User: A tryptophan flanked by methionine and phenylalanine side chains marks the binding site on this J domain-containing protein from Dentipellis sp. KUC8613. How does a 70-residue minibinder sit against it?

Target: MYDTLWAYISGSSLKFNMIGWPIAIGAEGPEELTHSAIQSFVLDSRYAEGKTDRERLREAIKMWHPDKFNQRLAGRIDEEDRIMVKDGVDAVSQVLNNLLTTPGGSP

Starting binder: SEAEERRFAELVRELERAADELEDSGRETDALLAALIATKFKSQPMGLGPNFDYSEAIRLLEIAIRVARS

The two are predicted to dock like this:
Amino acid sequence: MYDTLWAYISGSSLKFNMIGWPIAIGAEGPEELTHSAIQSFVLDSRYAEGKTDRERLREAIKMWHPDKFNQRLAGRIDEEDRIMVKDGVDAVSQVLNNLLTTPGGSP
Amino acid sequence: SEAEERRFAELVRELERAADELEDSGRETDALLAALIATKFKSQPMGLGPNFDYSEAIRLLEIAIRVARS
């Protein structure tokens, strides 16, 4: 937590594990960004705030849209981690879009 | 405690609102960074459960919000 906040404040480059990935605790690599982990995090009732599942998924998709994420943050990502971060963002985006197009939950 | 947990959730929402304000003003990188910090705060109690130090997290969230609105 402190390291991530410090990088935010100081303008330091971000490592993969400093990114606020939408899963419990955090991720050291893209393989941890699974469908179930992301679903559990994004749809957790603790932070629903009266929003529907669909509304929360739409908000998350905007945040994790690959083109906008890269446009906004590419210059802040540590060079060694750029490919891993891109893979992570792509993985998150794919899961979120899958969740949004699955009406009423799973089969 | 329940009071600290409620305060934590309140501050996370405030940071997310600050991120929205940054985006609306055209500060898109700063907006995404603030939103990512908020997400990282939210992720910790989900994984750590009752061992999560809400008191320290509240202090750090207050700093993050002040920075986002500076």

Model: The binder's second helix lays L32 and L36 on a hydrophobic patch that includes the target's M63, W64 and F69, then runs along the target loop from G20 to I25. Its first and third helices add contacts on either side. Every structure and outcome here is a prediction, with no measured affinity behind it.

User: What does T39Y do in the binder's second helix?

Model: The mutant ranks lower than the starting design. Threonine rests against the target's G20 and F41, while tyrosine leaves G20 and reaches P22 and M63. Binder S43 also stops packing against the target loop, so the ring may be too bulky here.

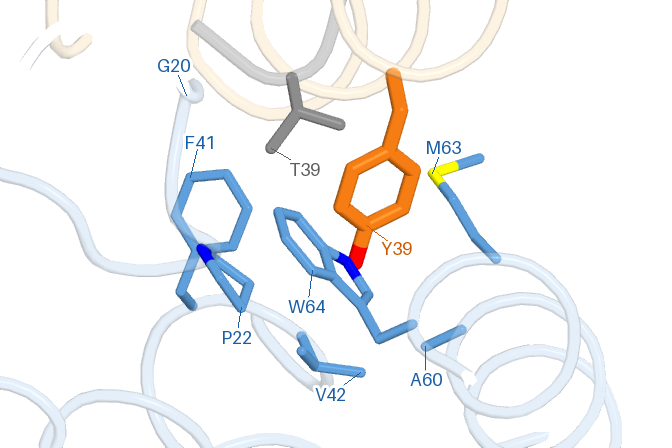
T39Y near the target's G20, P22, F41 and M63, with the old side chain gray, the new one orange and target residues blue. The close-ups each come from a single predicted structure, whose polar contacts are dashed; only those that persist from model to model count as bonds in the text.

User: And L22V, in the first helix?

Model: It is a poorer predicted binder. Leucine only grazes the target's Y8, and valine makes no lasting contact. Valine's weaker preference for helices could matter, but the contacts offer little explanation.

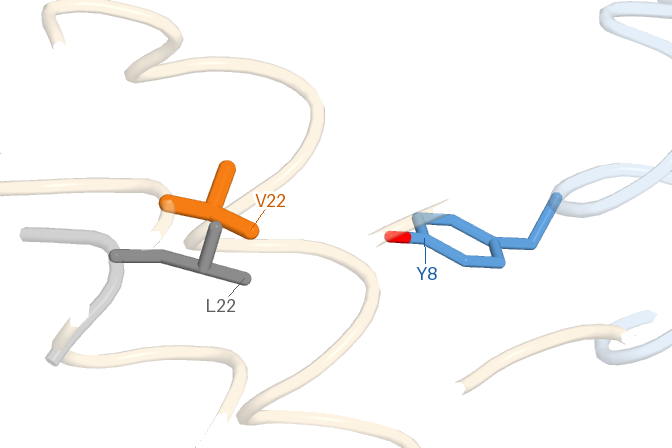
L22V beside the target's Y8.

User: How does K40H fare in the second helix?

Model: Its rank is essentially unchanged, so lysine stays. Lysine lies against the target's M1, T4, M18 and G20 and hydrogen-bonds to the N17 backbone. Histidine touches only M1, bonding to its backbone, which suggests lysine's wider reach is dispensable.

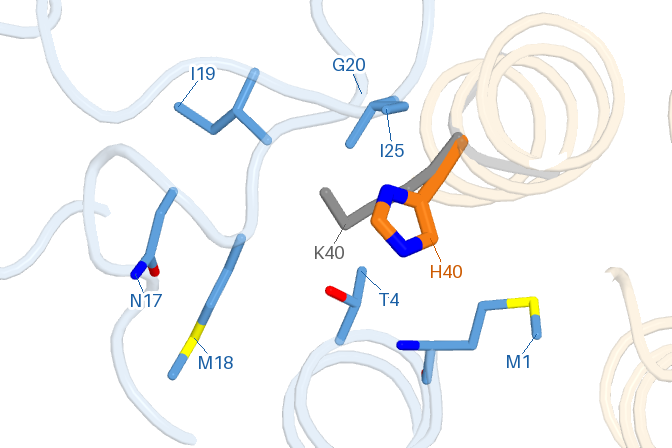
K40H among the target's M1, T4, N17, M18 and G20.

User: What about L33W, earlier in that helix?

Model: The predicted effect is negative. Leucine touches the target's Y8 and L73, and tryptophan adds A7, L14 and R76. Binder T29 no longer packs against target R72, so fitting the large ring may disturb its neighbours.

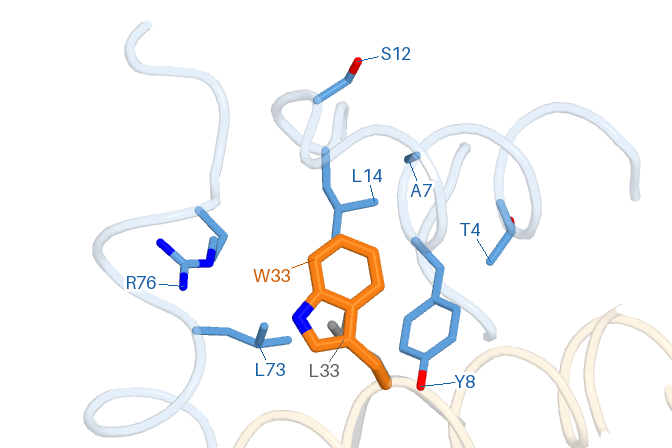
L33W with the target's A7, Y8, L14, L73 and R76.

User: What comes of P45Y, toward the end of that helix?

Model: The modelled interface improves, and this mutant becomes the working design. Proline only brushes the target's R46 and Y47, whereas tyrosine lies against target M1. Binder S43 gains hydrogen bonds to the backbone of target I23 and G26. Removing proline's rigid ring may let this stretch settle against the loop.

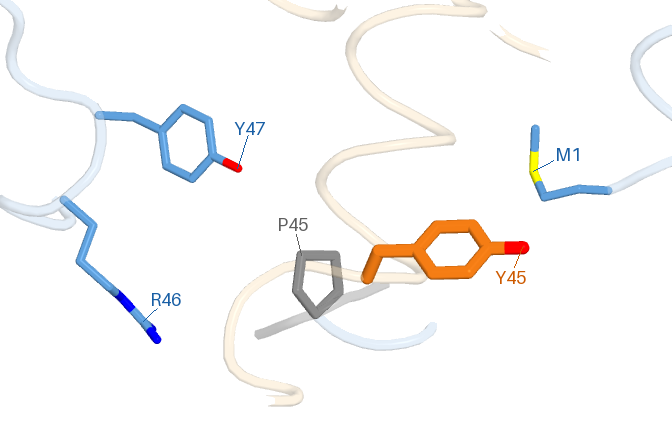
P45Y near the target's M1, R46 and Y47.

User: How does L36F, in the same helix, compare with that?

Model: It ranks far lower. Phenylalanine keeps leucine's contacts with the target's M63, W64 and F69 and adds L14, I19, G20 and L73. However, binder S43 loses hydrogen bonds to target I25 and G26, as though the ring wedges the helix out of position.

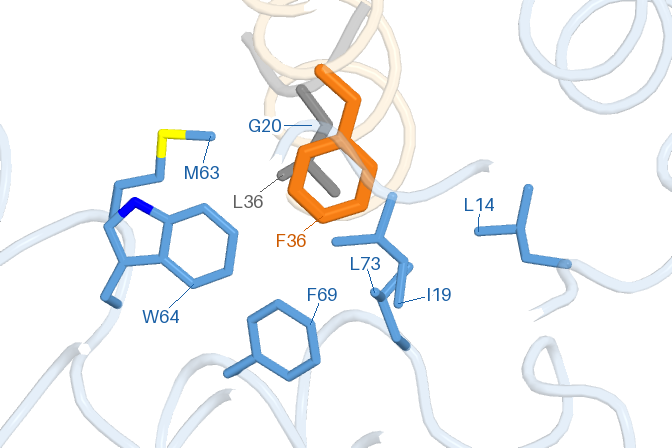
L36F among the target's L14, I19, G20, M63, W64, F69 and L73.

User: And L36Y?

Model: This substitution is predicted to diminish binding too, though less severely. Tyrosine holds leucine's contacts, adds the target's Y8 and L73, and hydrogen-bonds to the M63 backbone. Meanwhile, target R72 loses its salt bridge with binder E23 and its hydrogen bond with binder T29. Both aromatics seem oversized for this pocket.

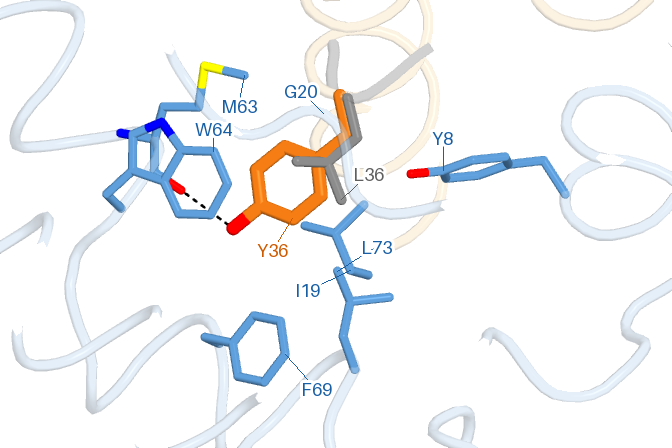
L36Y with the target's Y8, M63, W64, F69 and L73.

User: What does I63Y do in the third helix?

Model: It ranks level with the working design and is not kept. Isoleucine touches the target's L5 and tyrosine touches I9 instead, apparently an even exchange of hydrophobic partners.

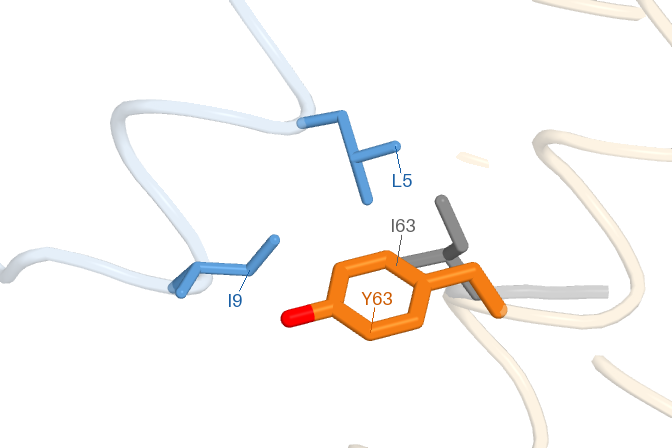
I63Y beside the target's L5 and I9.

User: What happens with Y45F, back in the second helix?

Model: The predicted effect is neutral, and tyrosine stays. Both rings lie against the target's M1, so the hydroxyl appears unnecessary in this design.

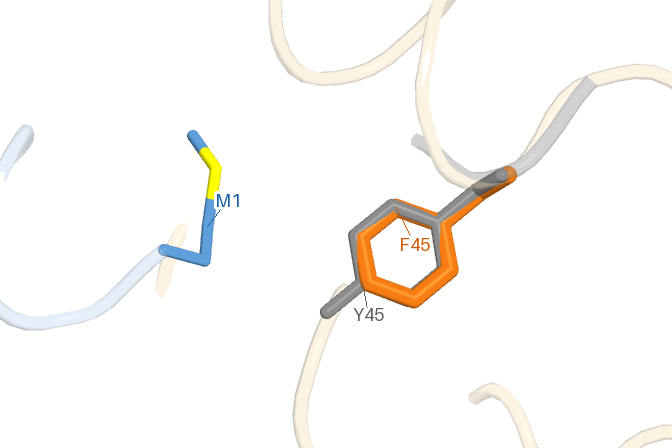
Y45F next to the target's M1.

User: And I63L?

Model: The modelled interface holds steady, so isoleucine remains. Like tyrosine, leucine trades the target's L5 for I9, suggesting that this position tolerates several hydrophobic shapes.

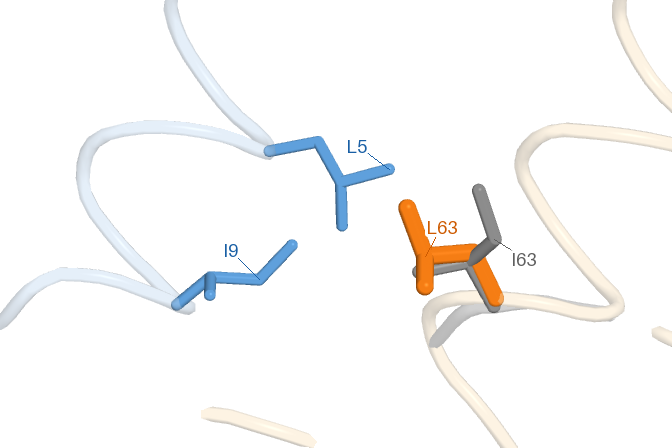
I63L near the target's L5 and I9.

User: How about A34L, in the second helix?

Model: Predicted binding is about the same, and the substitution is not carried forward. Alanine scarcely reaches the target's Y8, and leucine finds no consistent partner, so the extra bulk probably lies outside the interface.

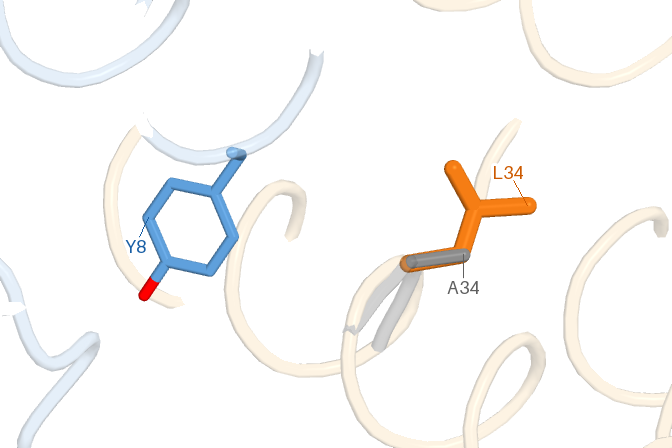
A34L with the target's Y8.

User: What does the charge reversal K40D do?

Model: It is predicted to boost binding and joins P45Y in the working design. Lysine touches the target's M1 and G20 and bonds to the N17 backbone. Aspartate keeps G20 but hydrogen-bonds to the backbone of D3, while binder D30 gains a hydrogen bond to target Y8. D3 begins a target helix, where exposed backbone amides welcome a negative charge. That may explain why aspartate helps where histidine makes no difference.

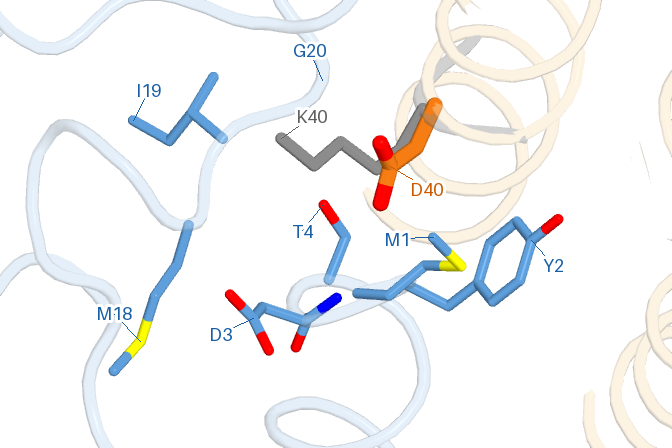
K40D near the target's M1, D3 and G20.

User: And S43N, a turn further along?

Model: The modelled interface deteriorates sharply. Serine hydrogen-bonds to the backbone of the target's I23 and I25. Asparagine retains the backbone-to-backbone bond with I25, but its side chain bonds to the W21 backbone and presses against target A24, I25 and F41. The loop seems to need serine's small size and closely placed hydroxyl.

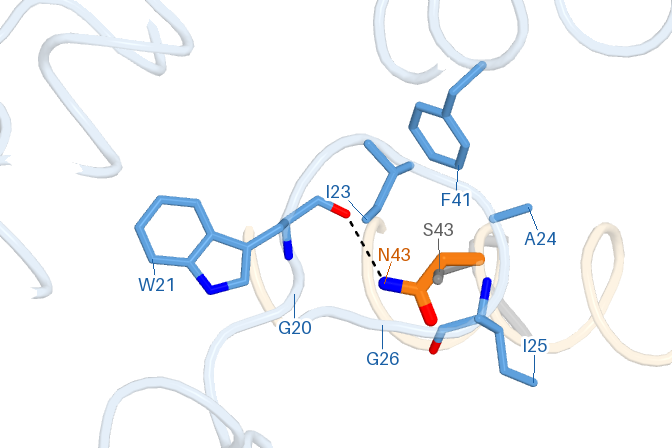
S43N with the target's W21, I23, A24, I25 and F41.

User: What about M46A, in the same helix?

Model: This mutant is a poorer predicted binder. Methionine spans the target's F41, D44 and Y47, while alanine touches only A24. Binder D40 also loses its bond to target D3. A methyl group is probably too short to cover this partly aromatic surface.

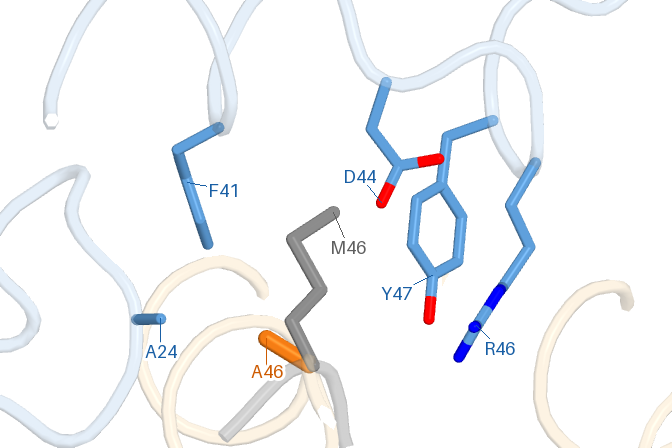
M46A near the target's A24, F41, D44 and Y47.

User: How does T39Q turn out?

Model: The predicted effect is strongly negative. Glutamine keeps threonine's contacts with the target's G20 and F41, adds P22 and M63, and bonds to the G20 backbone. Yet the hydrogen bonds from binder D30 and D40 to target Y8 and D3 disappear. As with tyrosine, a longer side chain appears to crowd the site.

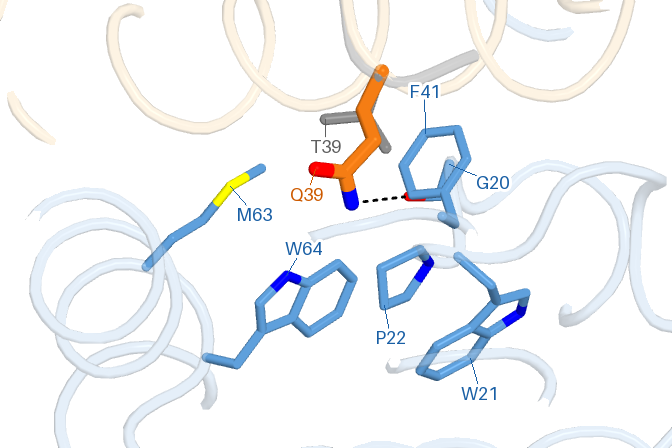
T39Q among the target's G20, P22, F41 and M63.

User: And E28M, near the start of the second helix?

Model: It ranks lower than the working design. Both side chains lie against the target's R72, but methionine cannot complement its positive charge. That lost attraction is a plausible cause, although glutamate forms no salt bridge there in the working design.

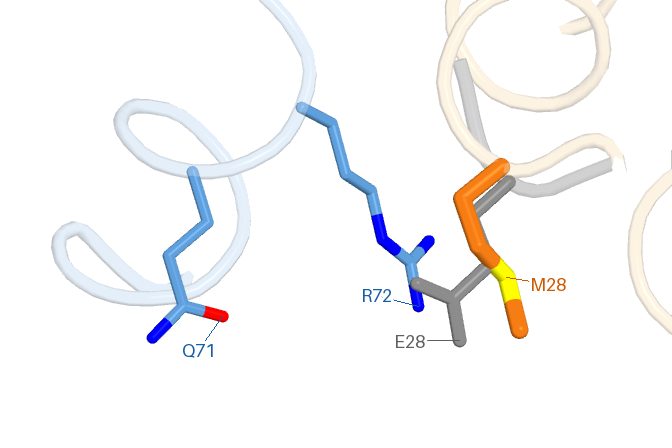
E28M beside the target's Q71 and R72.

User: Which design comes out best overall?

Model: The one carrying P45Y and K40D. It ranks higher than the start, and its interface is predicted with confidence. Here binder Y45 lies against the target's R46 and Y47 and hydrogen-bonds to R46.

Final binder: SEAEERRFAELVRELERAADELEDSGRETDALLAALIATDFKSQYMGLGPNFDYSEAIRLLEIAIRVARS

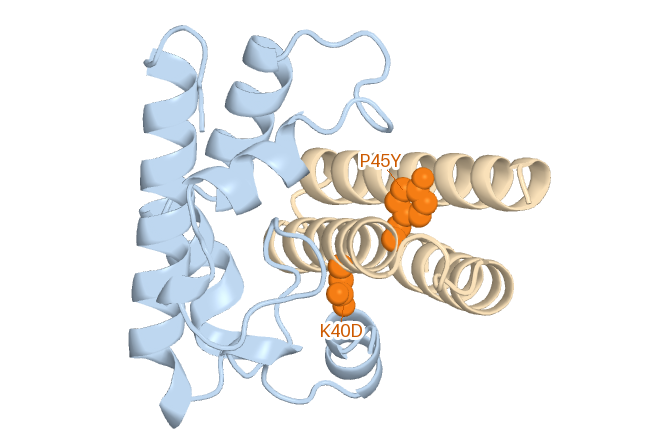
The final complex, with the target pale blue, the binder pale orange and the side chains that differ from the start as orange spheres.

User: So what does this target want from a binder?

Model: The predictions favor a closely fitted second helix. Leucine suits binder position 36, against the target's M63, W64 and F69, and position 33, against Y8 and L73. Binder L32 shares that hydrophobic patch but is untested. Along the target loop, they favor a compact threonine at 39 and a serine at 43 that bonds to the backbone.

They also favor aspartate at binder position 40 near the target's D3 backbone, an aromatic ring over proline at 45, methionine's reach at 46, and glutamate at 28 near target R72. Binder positions 34 and 63 look tolerant, while 22 prefers leucine to valine. Above all, the predictions argue against enlarging binder positions 33, 36, 39 and 43, where every bulkier side chain tried touches more of the target yet ranks lower.